Engineer: The target is an RNA-binding protein from an unclassified Deinococcus, possibly just one domain of it.

Target sequence: AAAAHGFHDPHHVKPGVGEATRVFLRRRPAHLILRGENHPDTLHLLTLARQSGVPVTTQADLPYLAVATIAGGAE

Starting nanobody, our binder: QVQLVESGGGLVQAGGSLRLSCGASGTISSFNIIGWYRQASGKQRELVASIIFYDILLYADSVKGRFTISRDNAKNTVYLQMNSLKPEDTAVYYCKAQRFRGDPLYAYWGQGTQVTVSS

Where is the site?

Analyst: It spans the target's helical stretches V17 to L25 and L43 to Q51, with nearby residues including P40, D41 and Y64. Numbering runs sequentially along each chain, without an antibody scheme. Every structure and effect here comes from prediction, and none is measured. Each step modifies the baseline, the best design so far.

Engineer: The first substitution is F100W, in the binder's CDR3, where phenylalanine rests against target V17 and G18. What happens?

Analyst: Computed binding goes down sharply, and the baseline stays. The variant cannot be placed reliably, so no contacts explain the drop.

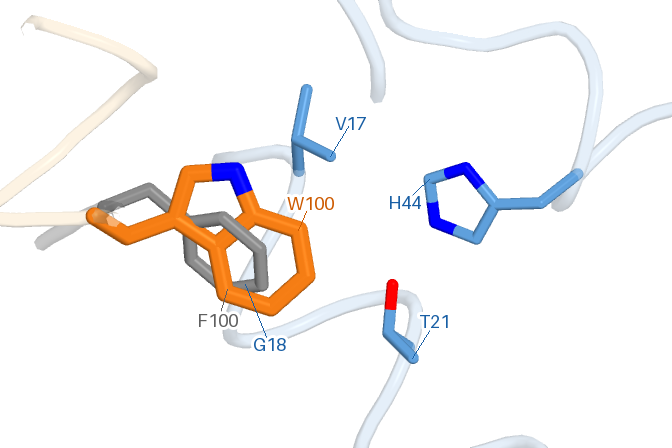
F100W near target V17, G18, T21 and H44, with the old side chain gray, the new one orange and target residues blue. Throughout, dashed lines are the polar contacts of just the one model drawn; the text counts only contacts that most of the models share.

Engineer: What about F53G with D103W? In CDR2, F53 covers target T21, R22 and L25. In CDR3, D103 meets Y64 and L65 and hydrogen bonds to the L65 backbone.

Analyst: Computed binding goes down, so neither is kept. Both new residues lack steady contact, and binder F100 shifts from V17 toward R22 and L25. Removing the ring probably leaves a gap, though either substitution could be responsible.

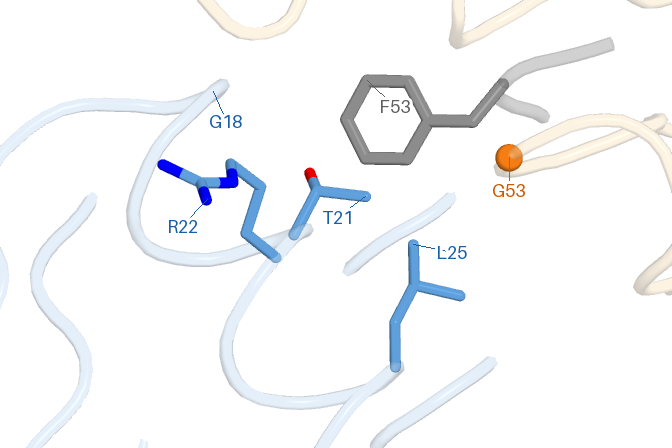
F53G beside target G18, T21, R22 and L25.

Engineer: How does A107S fare? This CDR3 alanine only grazes target D41.

Analyst: It sends computed binding up and joins the baseline. Serine hydrogen bonds to D41, probably because its small side chain can offer the acid a hydroxyl without crowding it.

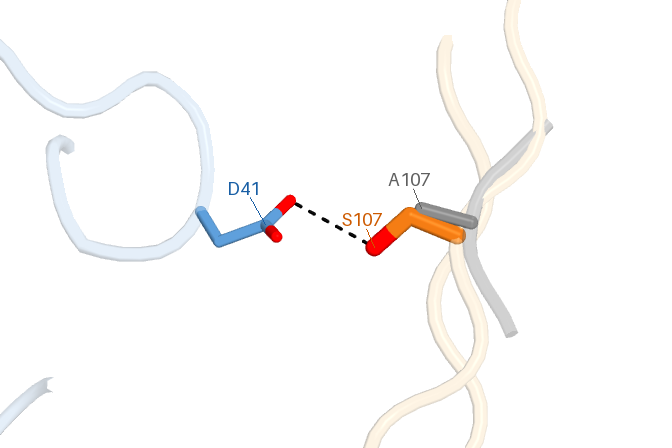
A107S beside target D41.

Engineer: And D103T? In the current baseline, the aspartate just brushes target Y64.

Analyst: Computed binding holds about level, and D103 stays. Threonine sits more fully against Y64, and binder K96 settles against D41, but neither this nor removing the charge brings a clear benefit.

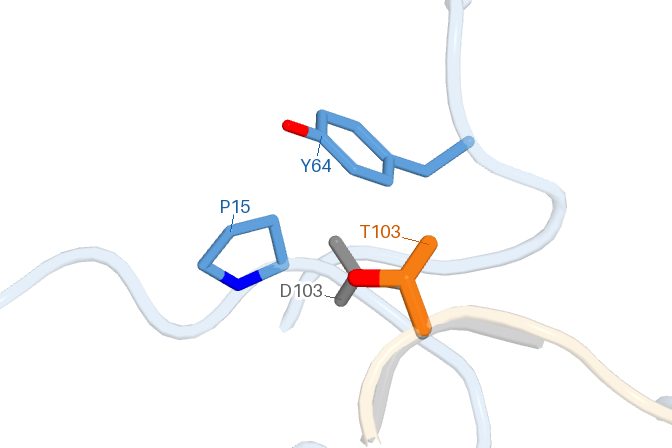
D103T near target P15 and Y64.

Engineer: Suppose D103N comes with L105T, also in CDR3. D103 has that light contact with target Y64, and L105 leans on D41.

Analyst: Up goes computed binding, and both are carried forward. N103 meets G16 and Y64, while T105 touches V17 as well as D41. Binder Q98 also gains contact with D41, and F100 with T21. A smaller, polar neighbor may suit the acid better than leucine, but the credit belongs to the pair.

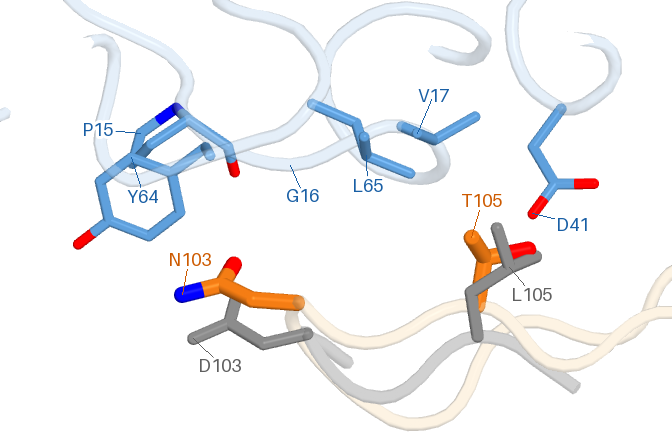
D103N and L105T among target P15, G16, V17, D41, Y64 and L65.

Engineer: Next are K96R and S107Y in CDR3. K96 forms a salt bridge with target D41 and hydrogen bonds to the P40 backbone, while S107 hydrogen bonds to D41.

Analyst: Computed binding goes down a long way, and both are discarded. Arginine keeps the salt bridge and touches P40 and D41, but loses the backbone bond. Tyrosine only skims D41. The larger side chains seem to miss the geometry those hydrogen bonds need, though their effects cannot be separated.

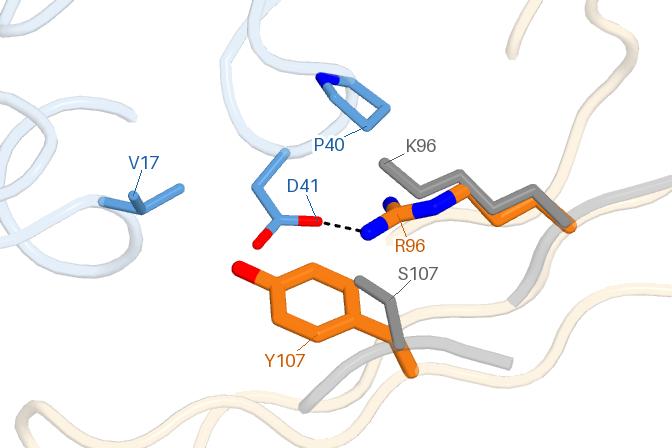
K96R and S107Y around target V17, P40 and D41.

Engineer: What of Y59R with N103D? The CDR2 tyrosine bonds through its backbone to target Q51, and N103 touches G16 and Y64.

Analyst: This pair takes computed binding down, leaving the baseline alone. R59 retains the Q51 bond, which needs no particular side chain. D103 keeps Y64 but loses G16. That loss may contribute, but so may the arginine.

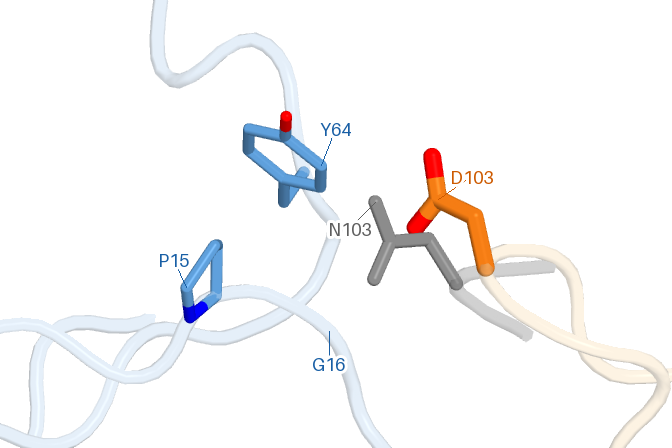
N103D near target P15, G16 and Y64.

Engineer: Now I33F in CDR1 comes with I56F in CDR2. I33 lies against target H44, and I56 against L25.

Analyst: There is little change in computed binding, so both isoleucines remain. F33 still meets H44, F56 reaches L48 as well as L25, and binder F100 picks up H44. There appears to be room for the rings, but no net reward.

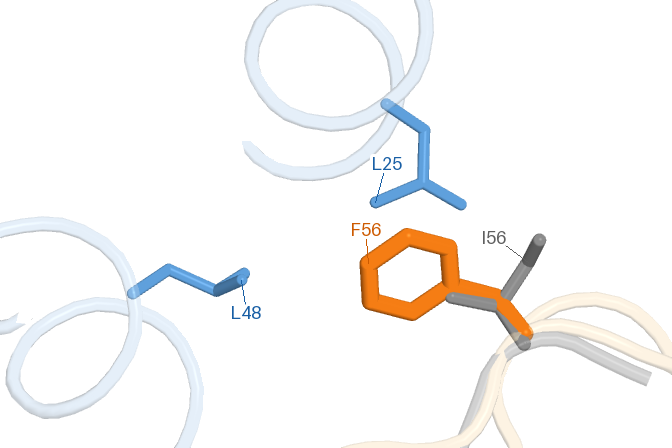
I56F beside target L25 and L48.

Engineer: What does Q98Y do? This CDR3 glutamine rests against target D41 and hydrogen bonds to its backbone.

Analyst: Computed binding goes down steeply, and Q98 stays. Tyrosine still touches D41, but the hydrogen bond is gone. Binder T105 loses D41, N103 loses Y64, and framework L47 trades target L43 for T47. The rigid ring probably cannot stand in for the amide and displaces the surrounding loop.

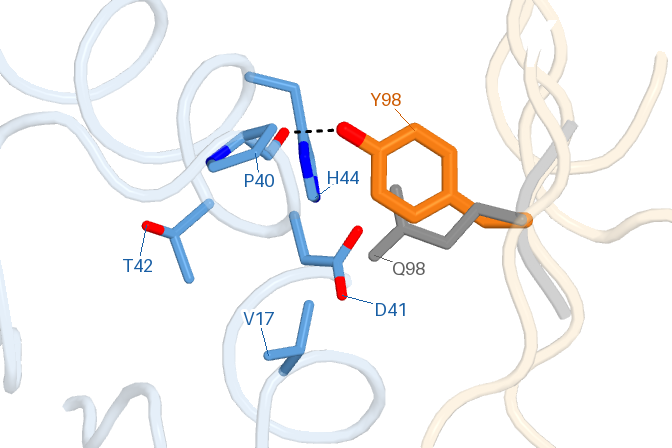
Q98Y among target V17, P40, D41, T42 and H44.

Engineer: Then comes I56V with F100W. I56 contacts target L25, and F100 now covers V17, G18 and T21.

Analyst: Computed binding is roughly unchanged, and the baseline stands. Both replacements keep those contacts, and binder K96 adds contact with P40. Tryptophan can therefore fit in this model, despite the first step. The earlier CDR3 substitutions or V56 may accommodate it, but the contacts do not say which.

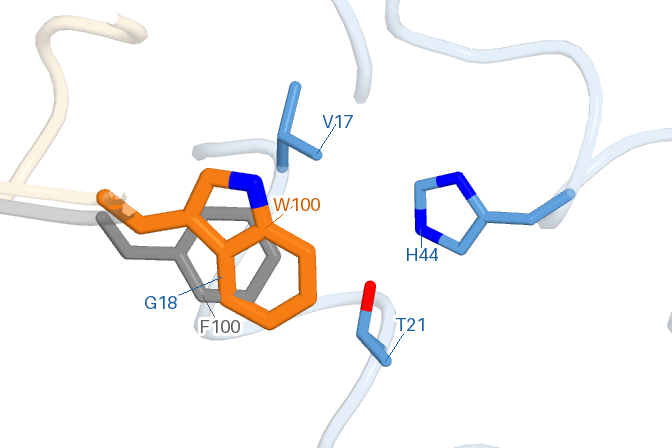
F100W near target V17, G18, T21 and H44.

Engineer: How about I52F with N103E? I52, in CDR2, touches target H44, and N103 meets G16 and Y64.

Analyst: Together they drive computed binding far down and are dropped. F52 spreads across T21, L25, H44 and L48, while E103 keeps only Y64. Binder L47 loses L43, and Q98 loses its close fit against D41. The ring may wedge the partners out of position despite its wider contact, though glutamate could share the blame.

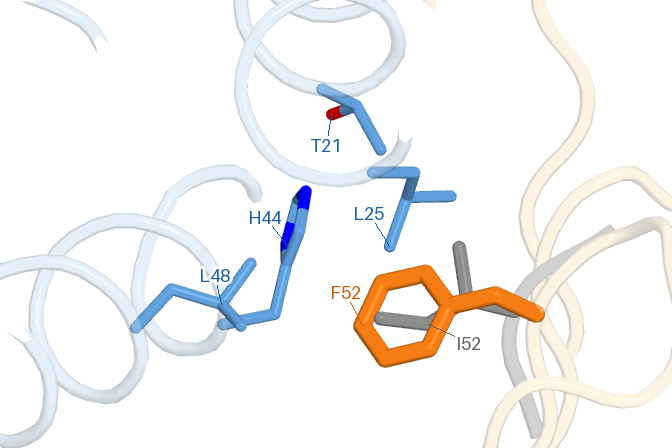
I52F among target T21, L25, H44 and L48.

Engineer: Take I52L with L58Q, both in CDR2. I52 sits against target H44, and L58 against H44, T47 and L48.

Analyst: Computed binding goes down heavily, so the baseline is retained. No dependable arrangement of the complex emerges. A polar amide may suit L58's largely nonpolar surroundings poorly, or position 52 may need isoleucine's branching. Both are conjectures.

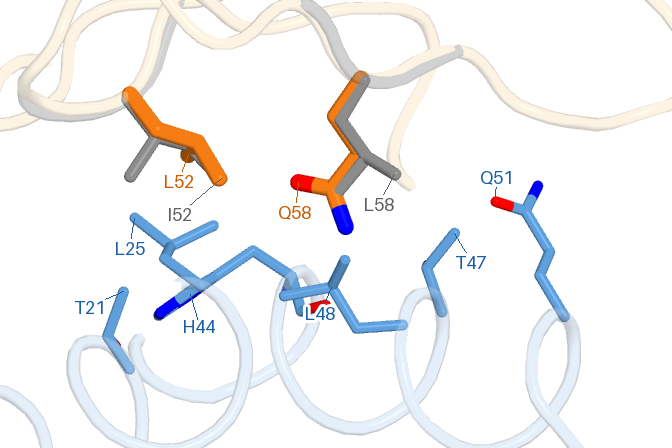
L58Q and I52L, overlaid on the baseline pose, near target T21, L25, H44, T47, L48 and Q51.

Engineer: What about N103T alone, replacing the asparagine that touches target G16 and Y64?

Analyst: Computed binding hardly moves, and N103 is kept. Threonine holds Y64 and gives up G16. That suggests the G16 contact is dispensable, and its loss is a weak explanation for the earlier declines.

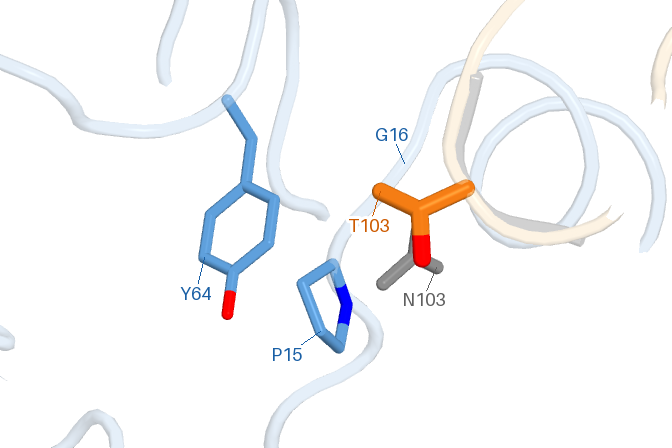
N103T near target P15, G16 and Y64.

Engineer: Now I56N is paired with P104G. I56 lies against target L25, while P104, in CDR3, has no lasting target contact.

Analyst: Computed binding goes up, and both enter the baseline. N56 still meets L25, and G104 makes no steady contact, so the contacts leave the gain unexplained. Glycine might let the loop relax, or asparagine might suit a partly exposed position.

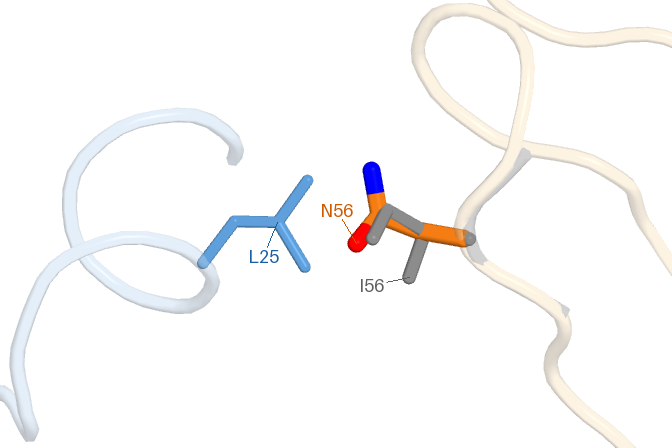
I56N beside target L25.

Engineer: And I52G? In this baseline, the isoleucine touches both target L25 and H44.

Analyst: The result is a large move down in computed binding, with no trustworthy placement of the binder. I52 stays. It probably fills the space between the two helices, where glycine would leave a hollow and might also loosen CDR2.

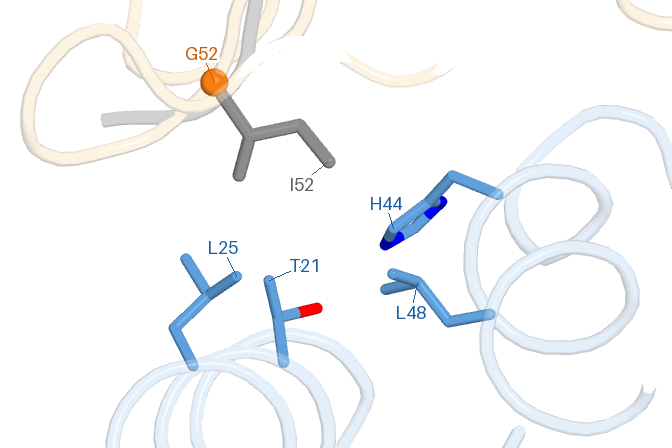
I52G, overlaid on the baseline pose, near target T21, L25, H44 and L48.

Engineer: What follows from F53Y with T105N? F53 covers target T21, R22 and L25, and T105 rests against D41.

Analyst: Computed binding stays about where it is, and neither is adopted. Y53 hydrogen bonds to R22 and keeps L25, but loses T21. N105 touches V17 and hydrogen bonds to D41. The new bonds may only repay the cost of pulling those polar groups away from water.

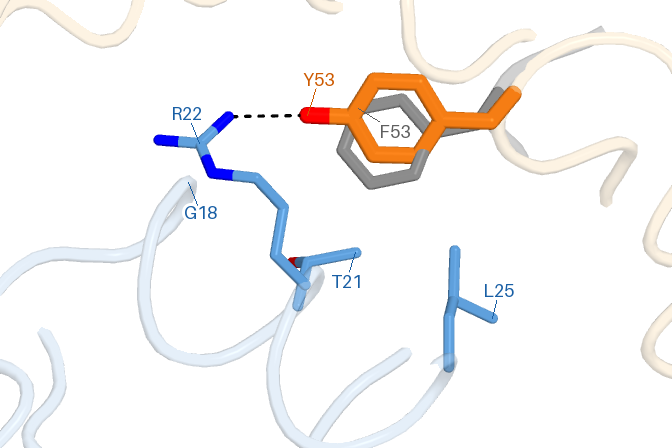
F53Y beside target G18, T21, R22 and L25.

Engineer: Consider L58M with F100K. L58 contacts target H44, T47 and L48, and F100 contacts V17, G18 and T21.

Analyst: Down goes computed binding, by a wide margin, and both are set aside. The complex is too uncertain to read contacts from. Lysine puts a charge where a ring covers a mostly nonpolar patch, a plausible cost, but methionine's part is unknown.

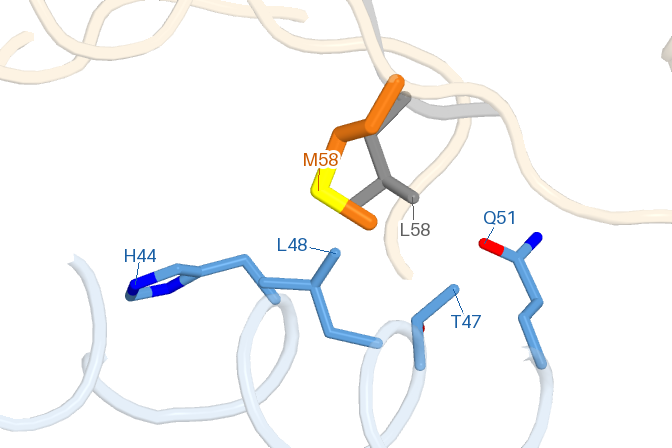
L58M near target H44, T47, L48 and Q51.

Engineer: What does N56M do, where the binder's asparagine meets target L25?

Analyst: Computed binding remains much the same, so N56 stays. Methionine reaches both L25 and L48, as phenylalanine does, again without a clear gain. This position seems to tolerate quite different side chains.

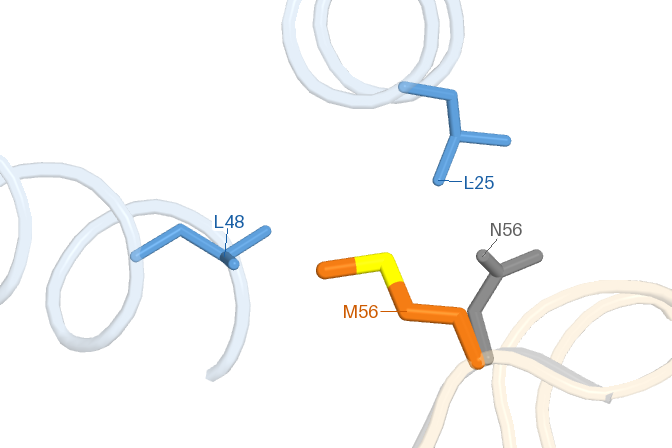
N56M beside target L25 and L48.

Engineer: Which design comes out best overall?

Analyst: The one carrying I56N, D103N, P104G, L105T and A107S. Its computed binding is far above the start, and its interface is predicted with confidence.

Final sequence: QVQLVESGGGLVQAGGSLRLSCGASGTISSFNIIGWYRQASGKQRELVASIIFYDNLLYADSVKGRFTISRDNAKNTVYLQMNSLKPEDTAVYYCKAQRFRGNGTYSYWGQGTQVTVSS

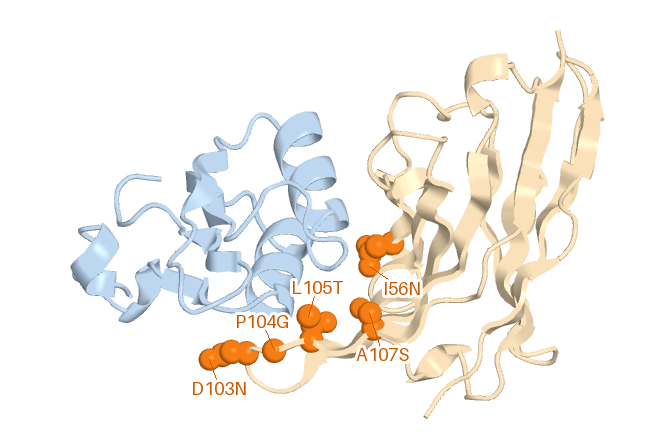
The whole final complex, with the target pale blue, the binder pale orange and side chains that differ from the start as orange spheres.

Engineer: So what does this target want from a binder?

Analyst: The predictions favor precisely placed polar groups around target D41: binder K96 for the salt bridge, Q98 for the backbone hydrogen bond, a small hydroxyl at 107, and threonine or asparagine at 105. Along the target's helices, they favor nonpolar cover from binder I52 and L58, with aromatic rings at 53 and 100. The evidence is most direct for I52, Q98 and S107, while the other preferences rest largely on paired substitutions.

The binder's framework completes the modelled interface, with Y37 and L47 against target L43, W109 against P40 and D61 bonded to Q51, although no step varies these. Binder position 56 is permissive, 103 accepts asparagine or threonine, and glycine at 104 is favored together with N56.

The predictions argue against bulky replacements around D41, stripping the side chain from 52, and the combinations that remove the ring at 53 or 100. Tryptophan at 100 depends on context and offers no clear gain, and extra contacts alone do not reliably raise computed binding.